# Mutating a nanobody against a Chryseobacterium DUF6876 protein

The residue that catches the eye at this site is a phenylalanine in a loop, wedged in sequence between an aspartate and a tyrosine, with acidic helices nearby. It belongs to the target, a DUF6876 family protein from Chryseobacterium. Every structure and binding effect below came from computer prediction, and none was measured.

Target sequence: MMVRKALKNSANDLYDFYQYPEELHSYRGLISITLGIHDLITEENCSWILDVILENQQTLSDHNIQIWELYRIGQDTFNLTGSTDNGEVIFTCENQKFKSFWDYLQIIKKGYLLCLPVERNIY

Starting nanobody (VHH, 116 residues): EVQLVESGGGQVETGGSLRLSCQASGSVSGILLDAWFRQRPGKEREFVATIRVSDGDTTYGSSVKGRFTISRDNAKSTVYLQMNSLKPEDTAVYYCYAKQRGSKSWGQGTQVTVSS

The predicted pose of the binder on its target:
Amino acid sequence: MMVRKALKNSANDLYDFYQYPEELHSYRGLISITLGIHDLITEENCSWILDVILENQQTLSDHNIQIWELYRIGQDTFNLTGSTDNGEVIFTCENQKFKSFWDYLQIIKKGYLLCLPVERNIY
Amino acid sequence: EVQLVESGGGQVETGGSLRLSCQASGSVSGILLDAWFRQRPGKEREFVATIRVSDGDTTYGSSVKGRFTISRDNAKSTVYLQMNSLKPEDTAVYYCYAKQRGSKSWGQGTQVTVSS
Repeated sequence: MMVRKALKNSANDLYDFYQYPEELHSYRGLISITLGIHDLITEENCSWILDVILENQQTLSDHNIQIWELYRIGQDTFNLTGSTDNGEVIFTCENQKFKSFWDYLQIIKKGYLLCLPVERNIY
Repeated sequence: EVQLVESGGGQVETGGSLRLSCQASGSVSGILLDAWFRQRPGKEREFVATIRVSDGDTTYGSSVKGRFTISRDNAKSTVYLQMNSLKPEDTAVYYCYAKQRGSKSWGQGTQVTVSS
């Protein structure tokens, strides 16, 4: 599904003000998350994305940098992909029911940290 | 905690201009980002523009880039949307949006109608 380049309404643009280091949070005792991720999953009701990421690390953890992208494919339907830093798709989860105003969200996994793109070089 | 009130909507002919304003009140010192969204007839609400409070950085939806300008008066906690070269497809309810850490606020919306 290669329609995500046409999507212009990114959640990352609504959460682009996290420009300084902050104290990290724990997600379920399993991974560290930034303040940006903490706020995002609370306000957009999308913690399920973190759960998918974490549930699949037994086979994906060799990739220290993972780019996770949620993109709209229908009215309340999204696909989620995980990719390496150089663009190889390593995971796909299709036809996820989810309601939001925005069409796209990127979350970055750096080792044992989840962060927003704007936070990638802060921690 | 933050209340947002839009103004400046109305009816205008194709090619015309309007300027929307959004006044924030309440706990406004925590606002980190302001945005405009719109909902066109029969469509989902869509992003129009954002402005980051800390440095004034802006982003725009592709259908409005080059025609619309978001700006902010930080002293008044007021955000503006200057809409130029309006088209009938810009007819929508326009919503102001403000984001703070841990919360978000929406205005009630203002109608913009662009006639042919």

Numbering runs sequentially along each chain and follows no antibody scheme. In the starting model, the binder's CDR1 lay against target L14 and F17, CDR2 met target D13, D16, F17 and Q19, and CDR3 reached from target Y15 and F17 to E22, L35, E43 and E44. Framework residues covered target N9, L14 and F101. Each candidate was made from the running best and compared with it.

## 1. L32->F and T50->H

Status of L32->F with T50->H: predicted affinity greatly diminished versus the starting design. In CDR1, L32 had rested against target F17, while T50 in CDR2 only grazed target D13 and L14. The candidate could not be placed reliably on the target. Two new rings may have crowded this loop, but neither mutation was tested alone.

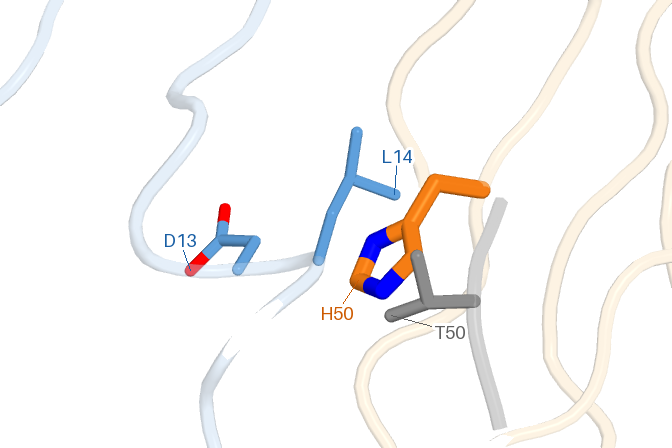
T50->H beside target D13 and L14, with the old side chain in gray, the new one in orange and target residues in blue. These views use one predicted model apiece and draw its polar contacts as dashes; the text goes by what most predictions agree on, which may be fewer bonds.

## 2. L33->Y

The way I see it, L33->Y is a large loss for predicted binding. This CDR1 leucine had touched both L14 and F17 of the target, and with tyrosine no dependable binding mode emerged. My inference is that leucine fitted that hydrophobic spot closely, leaving little room for a ring with a polar tip.

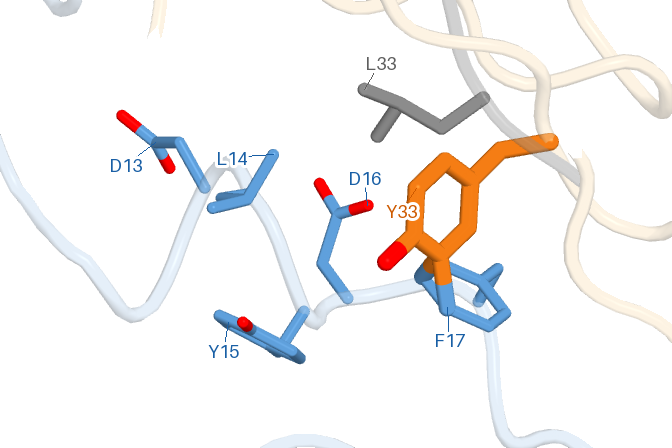
L33->Y with the target stretch from D13 to F17.

## 3. S103->I

S103->I is likely a major setback, going by the prediction. S103 in CDR3 had hydrogen-bonded to target E43 through its backbone, and the mutant's placement was uncertain. Isoleucine has the same backbone groups, so the contact alone doesn't explain this. Its bulky, branched side chain may have disfavored the loop shape that presented them.

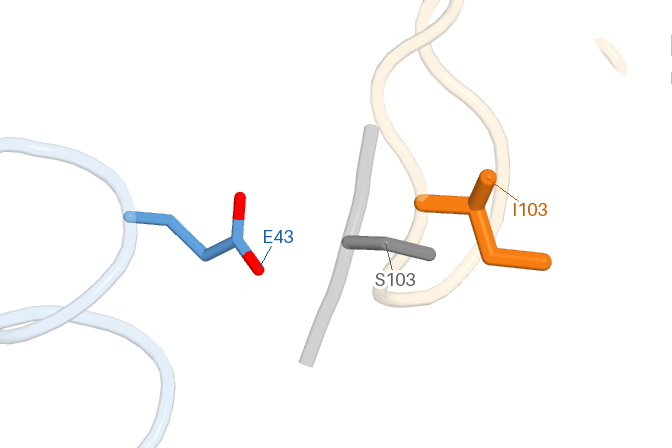
S103->I next to target E43.

## 4. S54->R and Y97->F

S54->R and Y97->F on the binder: predicted binding far down versus the running best. S54 in CDR2 had made a hydrogen bond to target Q19, and Y97 in CDR3 had brushed target L14. No trustworthy complex came out. Arginine is much too long to mimic serine, and phenylalanine lacks tyrosine's hydroxyl, so either mutation could have contributed.

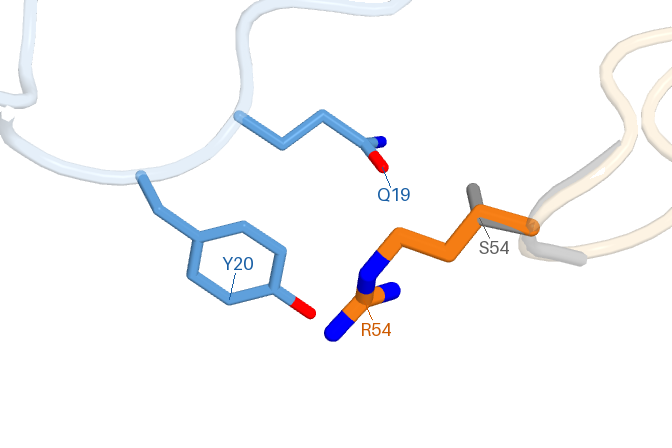
S54->R overlaid on the earlier pose, near target Q19 and Y20.

## 5. L32->N and T50->K

Status of L32->N with T50->K: predicted affinity greatly improved over the running best. Binder N32 kept the contact with target F17 that leucine had made. At position 50, where threonine had hardly reached target D13 and L14, lysine formed a salt bridge with target D16.

That aspartate already paired with binder R52, but it also had binder D57 close by, so a second positive charge plausibly eased the repulsion between the two acids. The salt bridge is the tempting explanation, although the mutations were not separated. Both were carried forward in the new running best.

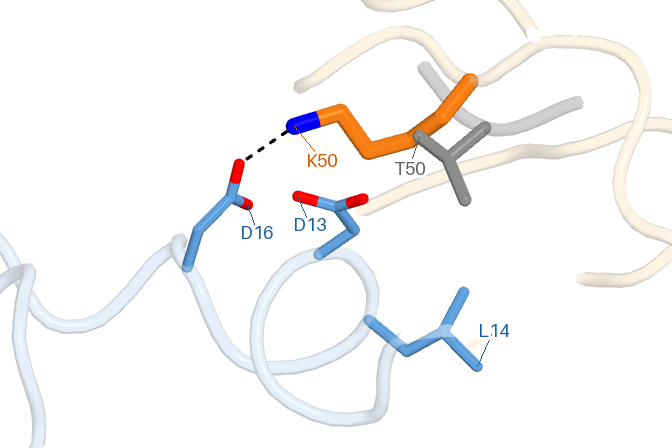
T50->K with target D13, L14 and D16.

## 6. N32->F and K50->L

As I read it, N32->F with K50->L is a heavy loss for modelled binding. Binder N32 had leaned on target F17 and K50 had paired with target D16, whereas the candidate found no convincing position. Leucine cannot form that salt bridge. Phenylalanine at 32 also appeared in candidate 1, though, so it may share the blame.

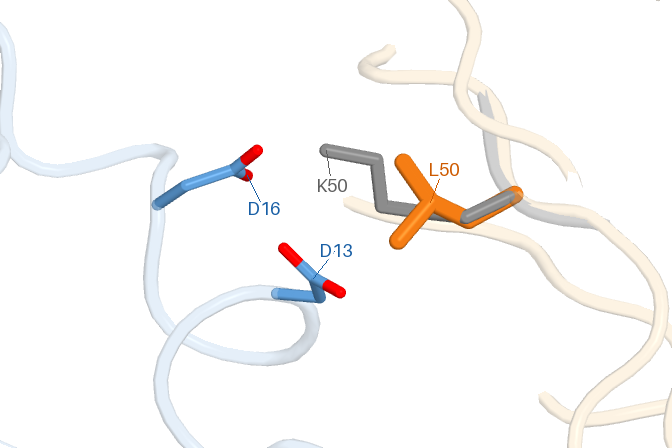
K50->L overlaid on the earlier pose, beside target D13 and D16.

## 7. K50->Y and R52->I

K50->Y with R52->I is likely a severe setback for predicted binding. Both CDR2 residues had formed salt bridges with target D16. Binder R52 had also hydrogen-bonded to that residue's backbone and lain along target F17 and Q19. The model could not settle on a complex, which fits with the aspartate losing both positive partners while binder D57 remained.

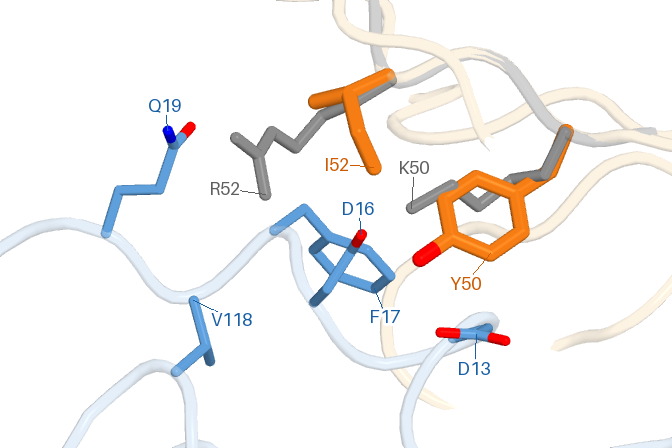
R52->I and K50->Y overlaid on the earlier pose, with target D13, D16, F17, Q19 and V118.

## 8. G102->S

G102->S on the binder: computed binding down versus the running best. The backbone of this CDR3 glycine had hydrogen-bonded to target E43. With serine the binder shifted, leaving residue 102 in only glancing contact with target L14 and F101. Binder R52 also lost its contact with target Q19, and binder K99 its salt bridge with target E43. Glycine allows backbone angles that other residues resist, and the loop may have depended on that.

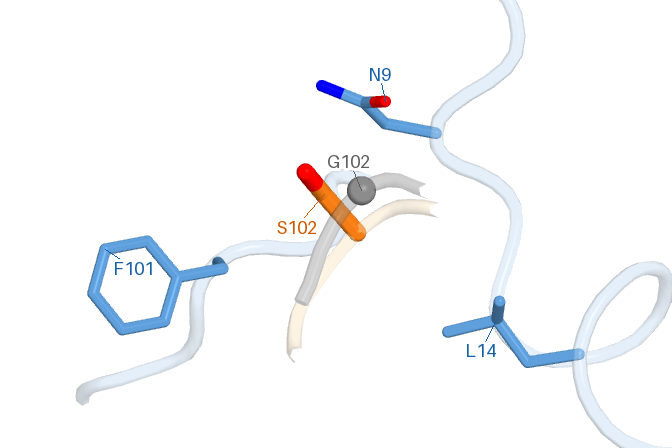
G102->S with target N9, L14 and F101, the old binder overlaid on the new pose.

## 9. G30->S

Status of G30->S: predicted affinity sharply diminished versus the running best. G30 in CDR1 had no consistent contact with the target, yet the mutant could not be docked with any certainty. The contacts don't explain it. An altered CDR1 shape, affecting binder N32 and L33, is one guess.

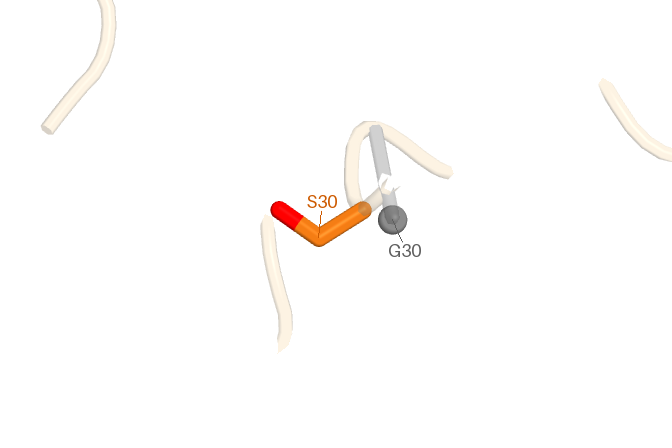
G30->S overlaid on the earlier pose, with no target residue near enough to draw.

## 10. G102->D

To my eye, G102->D is a large loss for expected binding. Glycine's backbone bond to target E43 gave way to a complex too uncertain to read. As with serine, adding a side chain may have strained CDR3. Aspartate would also bring a negative charge up to that glutamate, which could explain why it fared worse than serine.

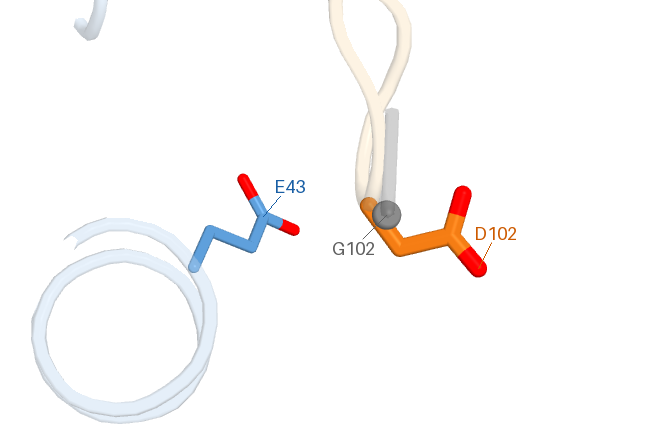
G102->D overlaid on the earlier pose, beside target E43.

## 11. K99->E and R101->K

K99->E with R101->K is likely a big setback, according to the model. In CDR3, K99 had lain against target Y15 and F17 while pairing with target E43, and R101 had touched target L35 while pairing with target D39. No reliable arrangement replaced these contacts. I suspect the charge reversal, which would set acid against acid, but lysine's shorter reach at 101 cannot be cleared.

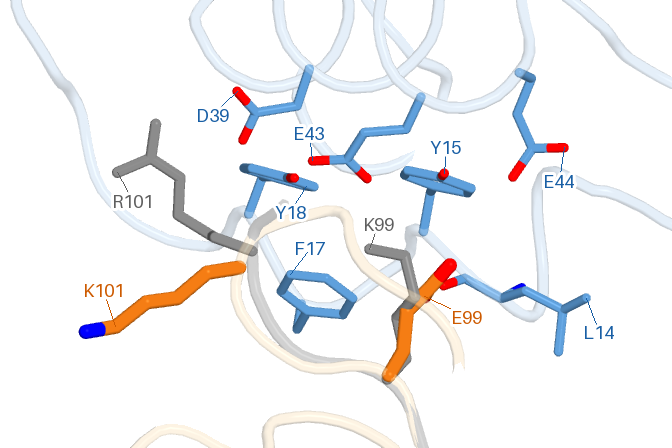
K99->E and R101->K overlaid on the earlier pose, with target residues including Y15, F17, D39 and E43.

## 12. Y97->H and K99->R

Y97->H and K99->R on the binder: predicted binding steeply down versus the running best. Binder Y97 had been resting on target F101, and K99 had spanned target Y15, F17 and E43. The candidate's position was unresolved, so keeping a positive charge at 99 was not enough in this pair. Arginine's broad head may have fitted poorly, or the more polar histidine may have weakened the packing.

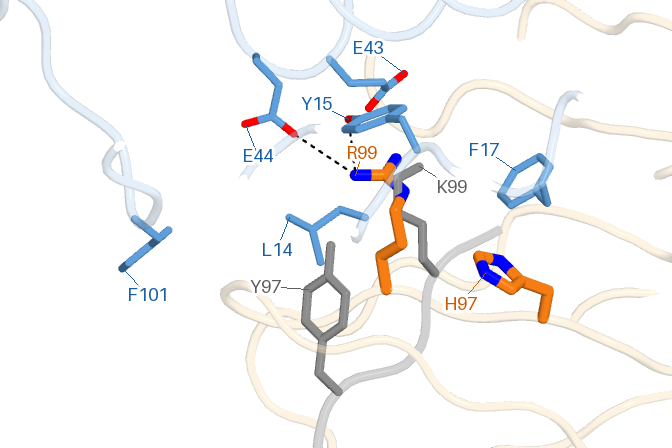
K99->R and Y97->H among target L14, Y15, F17, E43, E44 and F101.

## 13. R101->Y

Status of R101->Y: modelled affinity much diminished versus the running best. Binder R101 had done two jobs, making a packing contact with target L35 and a salt bridge with target D39. The tyrosine version yielded no credible complex. A ring can offer nonpolar surface but no positive charge, so the lost ion pair is a reasonable explanation.

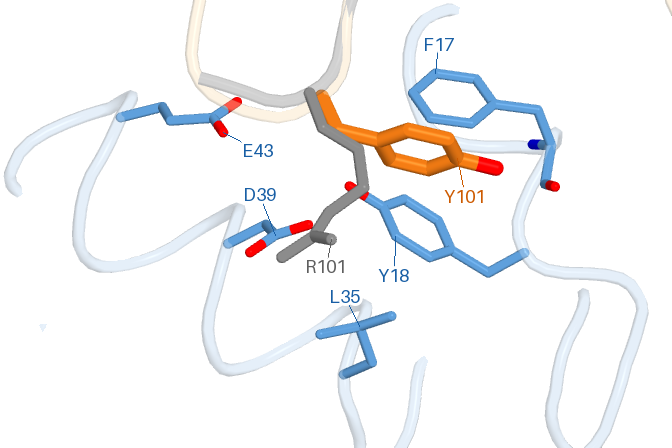
R101->Y overlaid on the earlier pose, with target F17, Y18, L35, D39 and E43.

## 14. L33->I

The way I see it, L33->I is a major loss for predicted binding. Leucine had sat against target L14 and F17, but the binder now adopted a different pose, with isoleucine against target E43. These side chains match in size and differ in where they branch. Together with the tyrosine result, this suggests that shape mattered at 33 and hydrophobicity alone was insufficient.

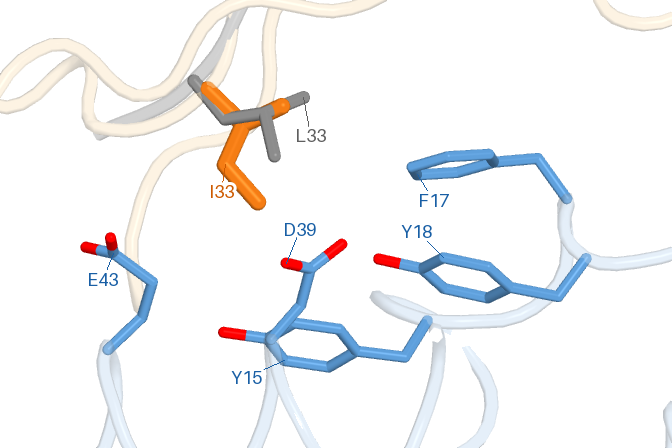
L33->I with target Y15, F17, Y18, D39 and E43, the old binder overlaid on the new pose.

## 15. R52->F and S54->Q

R52->F with S54->Q is likely a setback for computed binding. Binder R52 had engaged target D16, F17 and Q19, and S54 had hydrogen-bonded to that same Q19. The candidate docked differently, with F52 against target D39 and T42, and Q54 just skimming T42. Losing those polar contacts probably released CDR2 from its target loop, though each mutation's share is unknown.

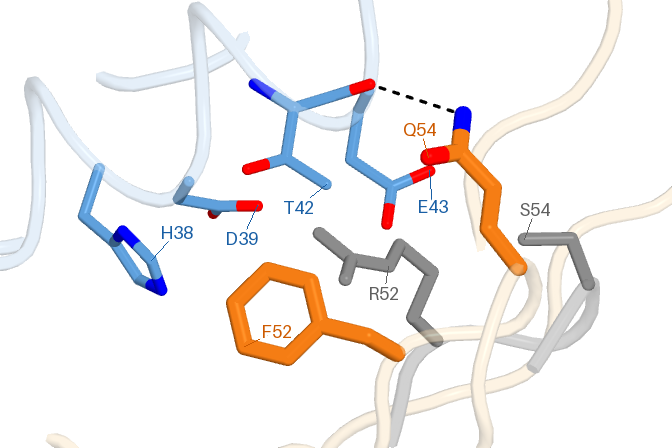
R52->F and S54->Q with target H38, D39, T42 and E43, the old binder overlaid on the new pose.

## 16. D34->M

D34->M on the binder: predicted binding up versus the running best. Neither aspartate nor methionine at this CDR1 position made a lasting target contact, so the contacts offer no explanation. Removing a negative charge may have suited the acidic site, or methionine may have steadied the binder next to its L33. The mutation joined L32->N and T50->K in the running best.

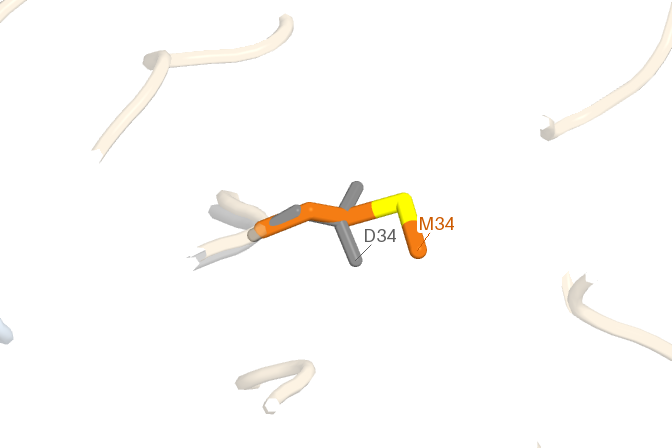
D34->M, with no target residue near enough to draw.

## 17. L33->M and D55->N

Status of L33->M with D55->N: expected affinity greatly diminished versus the running best. Binder L33 had contacted target L14 and F17, while D55 in CDR2 sat at the fringe of target Q19. The candidate had no well-defined placement. Earlier results at 33 make methionine my suspect, but this pair did not isolate it.

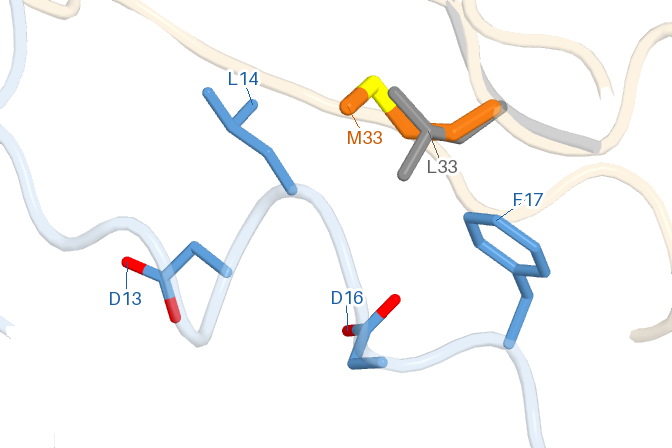
L33->M overlaid on the earlier pose, with target D13, L14, D16 and F17.

## 18. S54->A and Y97->P

By my reading, S54->A with Y97->P is a large loss for predicted binding. Binder S54 had hydrogen-bonded to target Q19, and Y97 had pressed against target L14. In the candidate's different pose, A54 had no regular partner and P97 met target F17. Alanine lacks the bonding hydroxyl, while proline removes the aromatic ring and may distort the base of CDR3. Either could have moved the binder.

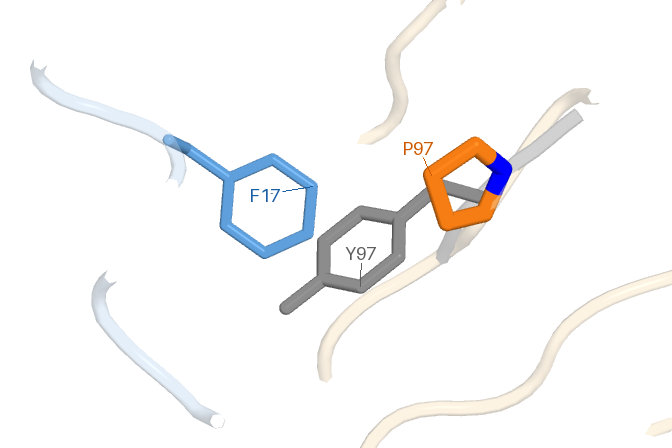
Y97->P with target F17, the old binder overlaid on the new pose.

## The overall best design

Candidate 16, carrying L32->N, D34->M and T50->K, was the overall best. It was predicted to bind far better than the start, with moderate confidence in the modelled interface.

Final sequence: EVQLVESGGGQVETGGSLRLSCQASGSVSGINLMAWFRQRPGKEREFVAKIRVSDGDTTYGSSVKGRFTISRDNAKSTVYLQMNSLKPEDTAVYYCYAKQRGSKSWGQGTQVTVSS

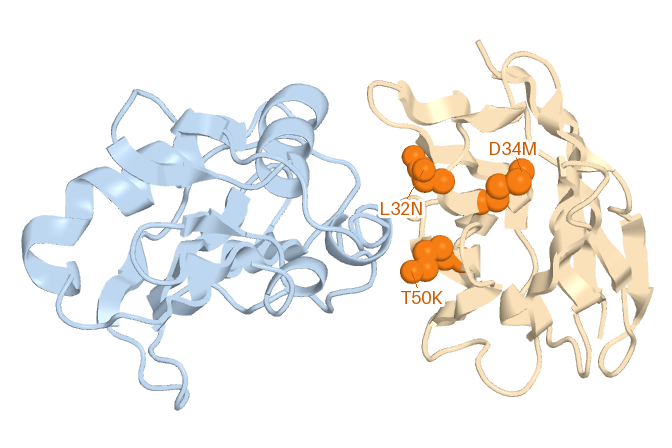
The whole final complex, with the target in pale blue, the binder in pale orange and the side chains that differ from the start as orange spheres.

## What this target wants from a binder

The predictions favor a closely fitted hydrophobic center surrounded by positive charge. At the center, they favor leucine at binder position 33 against target L14 and F17, with N32 alongside. The binder's aromatic F37, Y97 and W106 covered target L14 and F101 between them, although the two framework positions were never varied.

Around that center, the favored design matched the target's acids. Binder K50 and R52 both paired with target D16, K50 also bonded to the backbone of target D13, and the small, polar S54 reached target Q19. In CDR3, K99, R101 and the untested K104 paired with target E43, D39 and E44, respectively. Methionine was preferred to aspartate at binder position 34, apparently for indirect reasons.

The predictions argue against removing those positive charges, putting acids near target E43, replacing the binder's glycines at 30 and 102, or placing a bulky branched residue at 103. They also advise caution with conservative swaps, since even isoleucine for leucine at 33 carried a large predicted cost.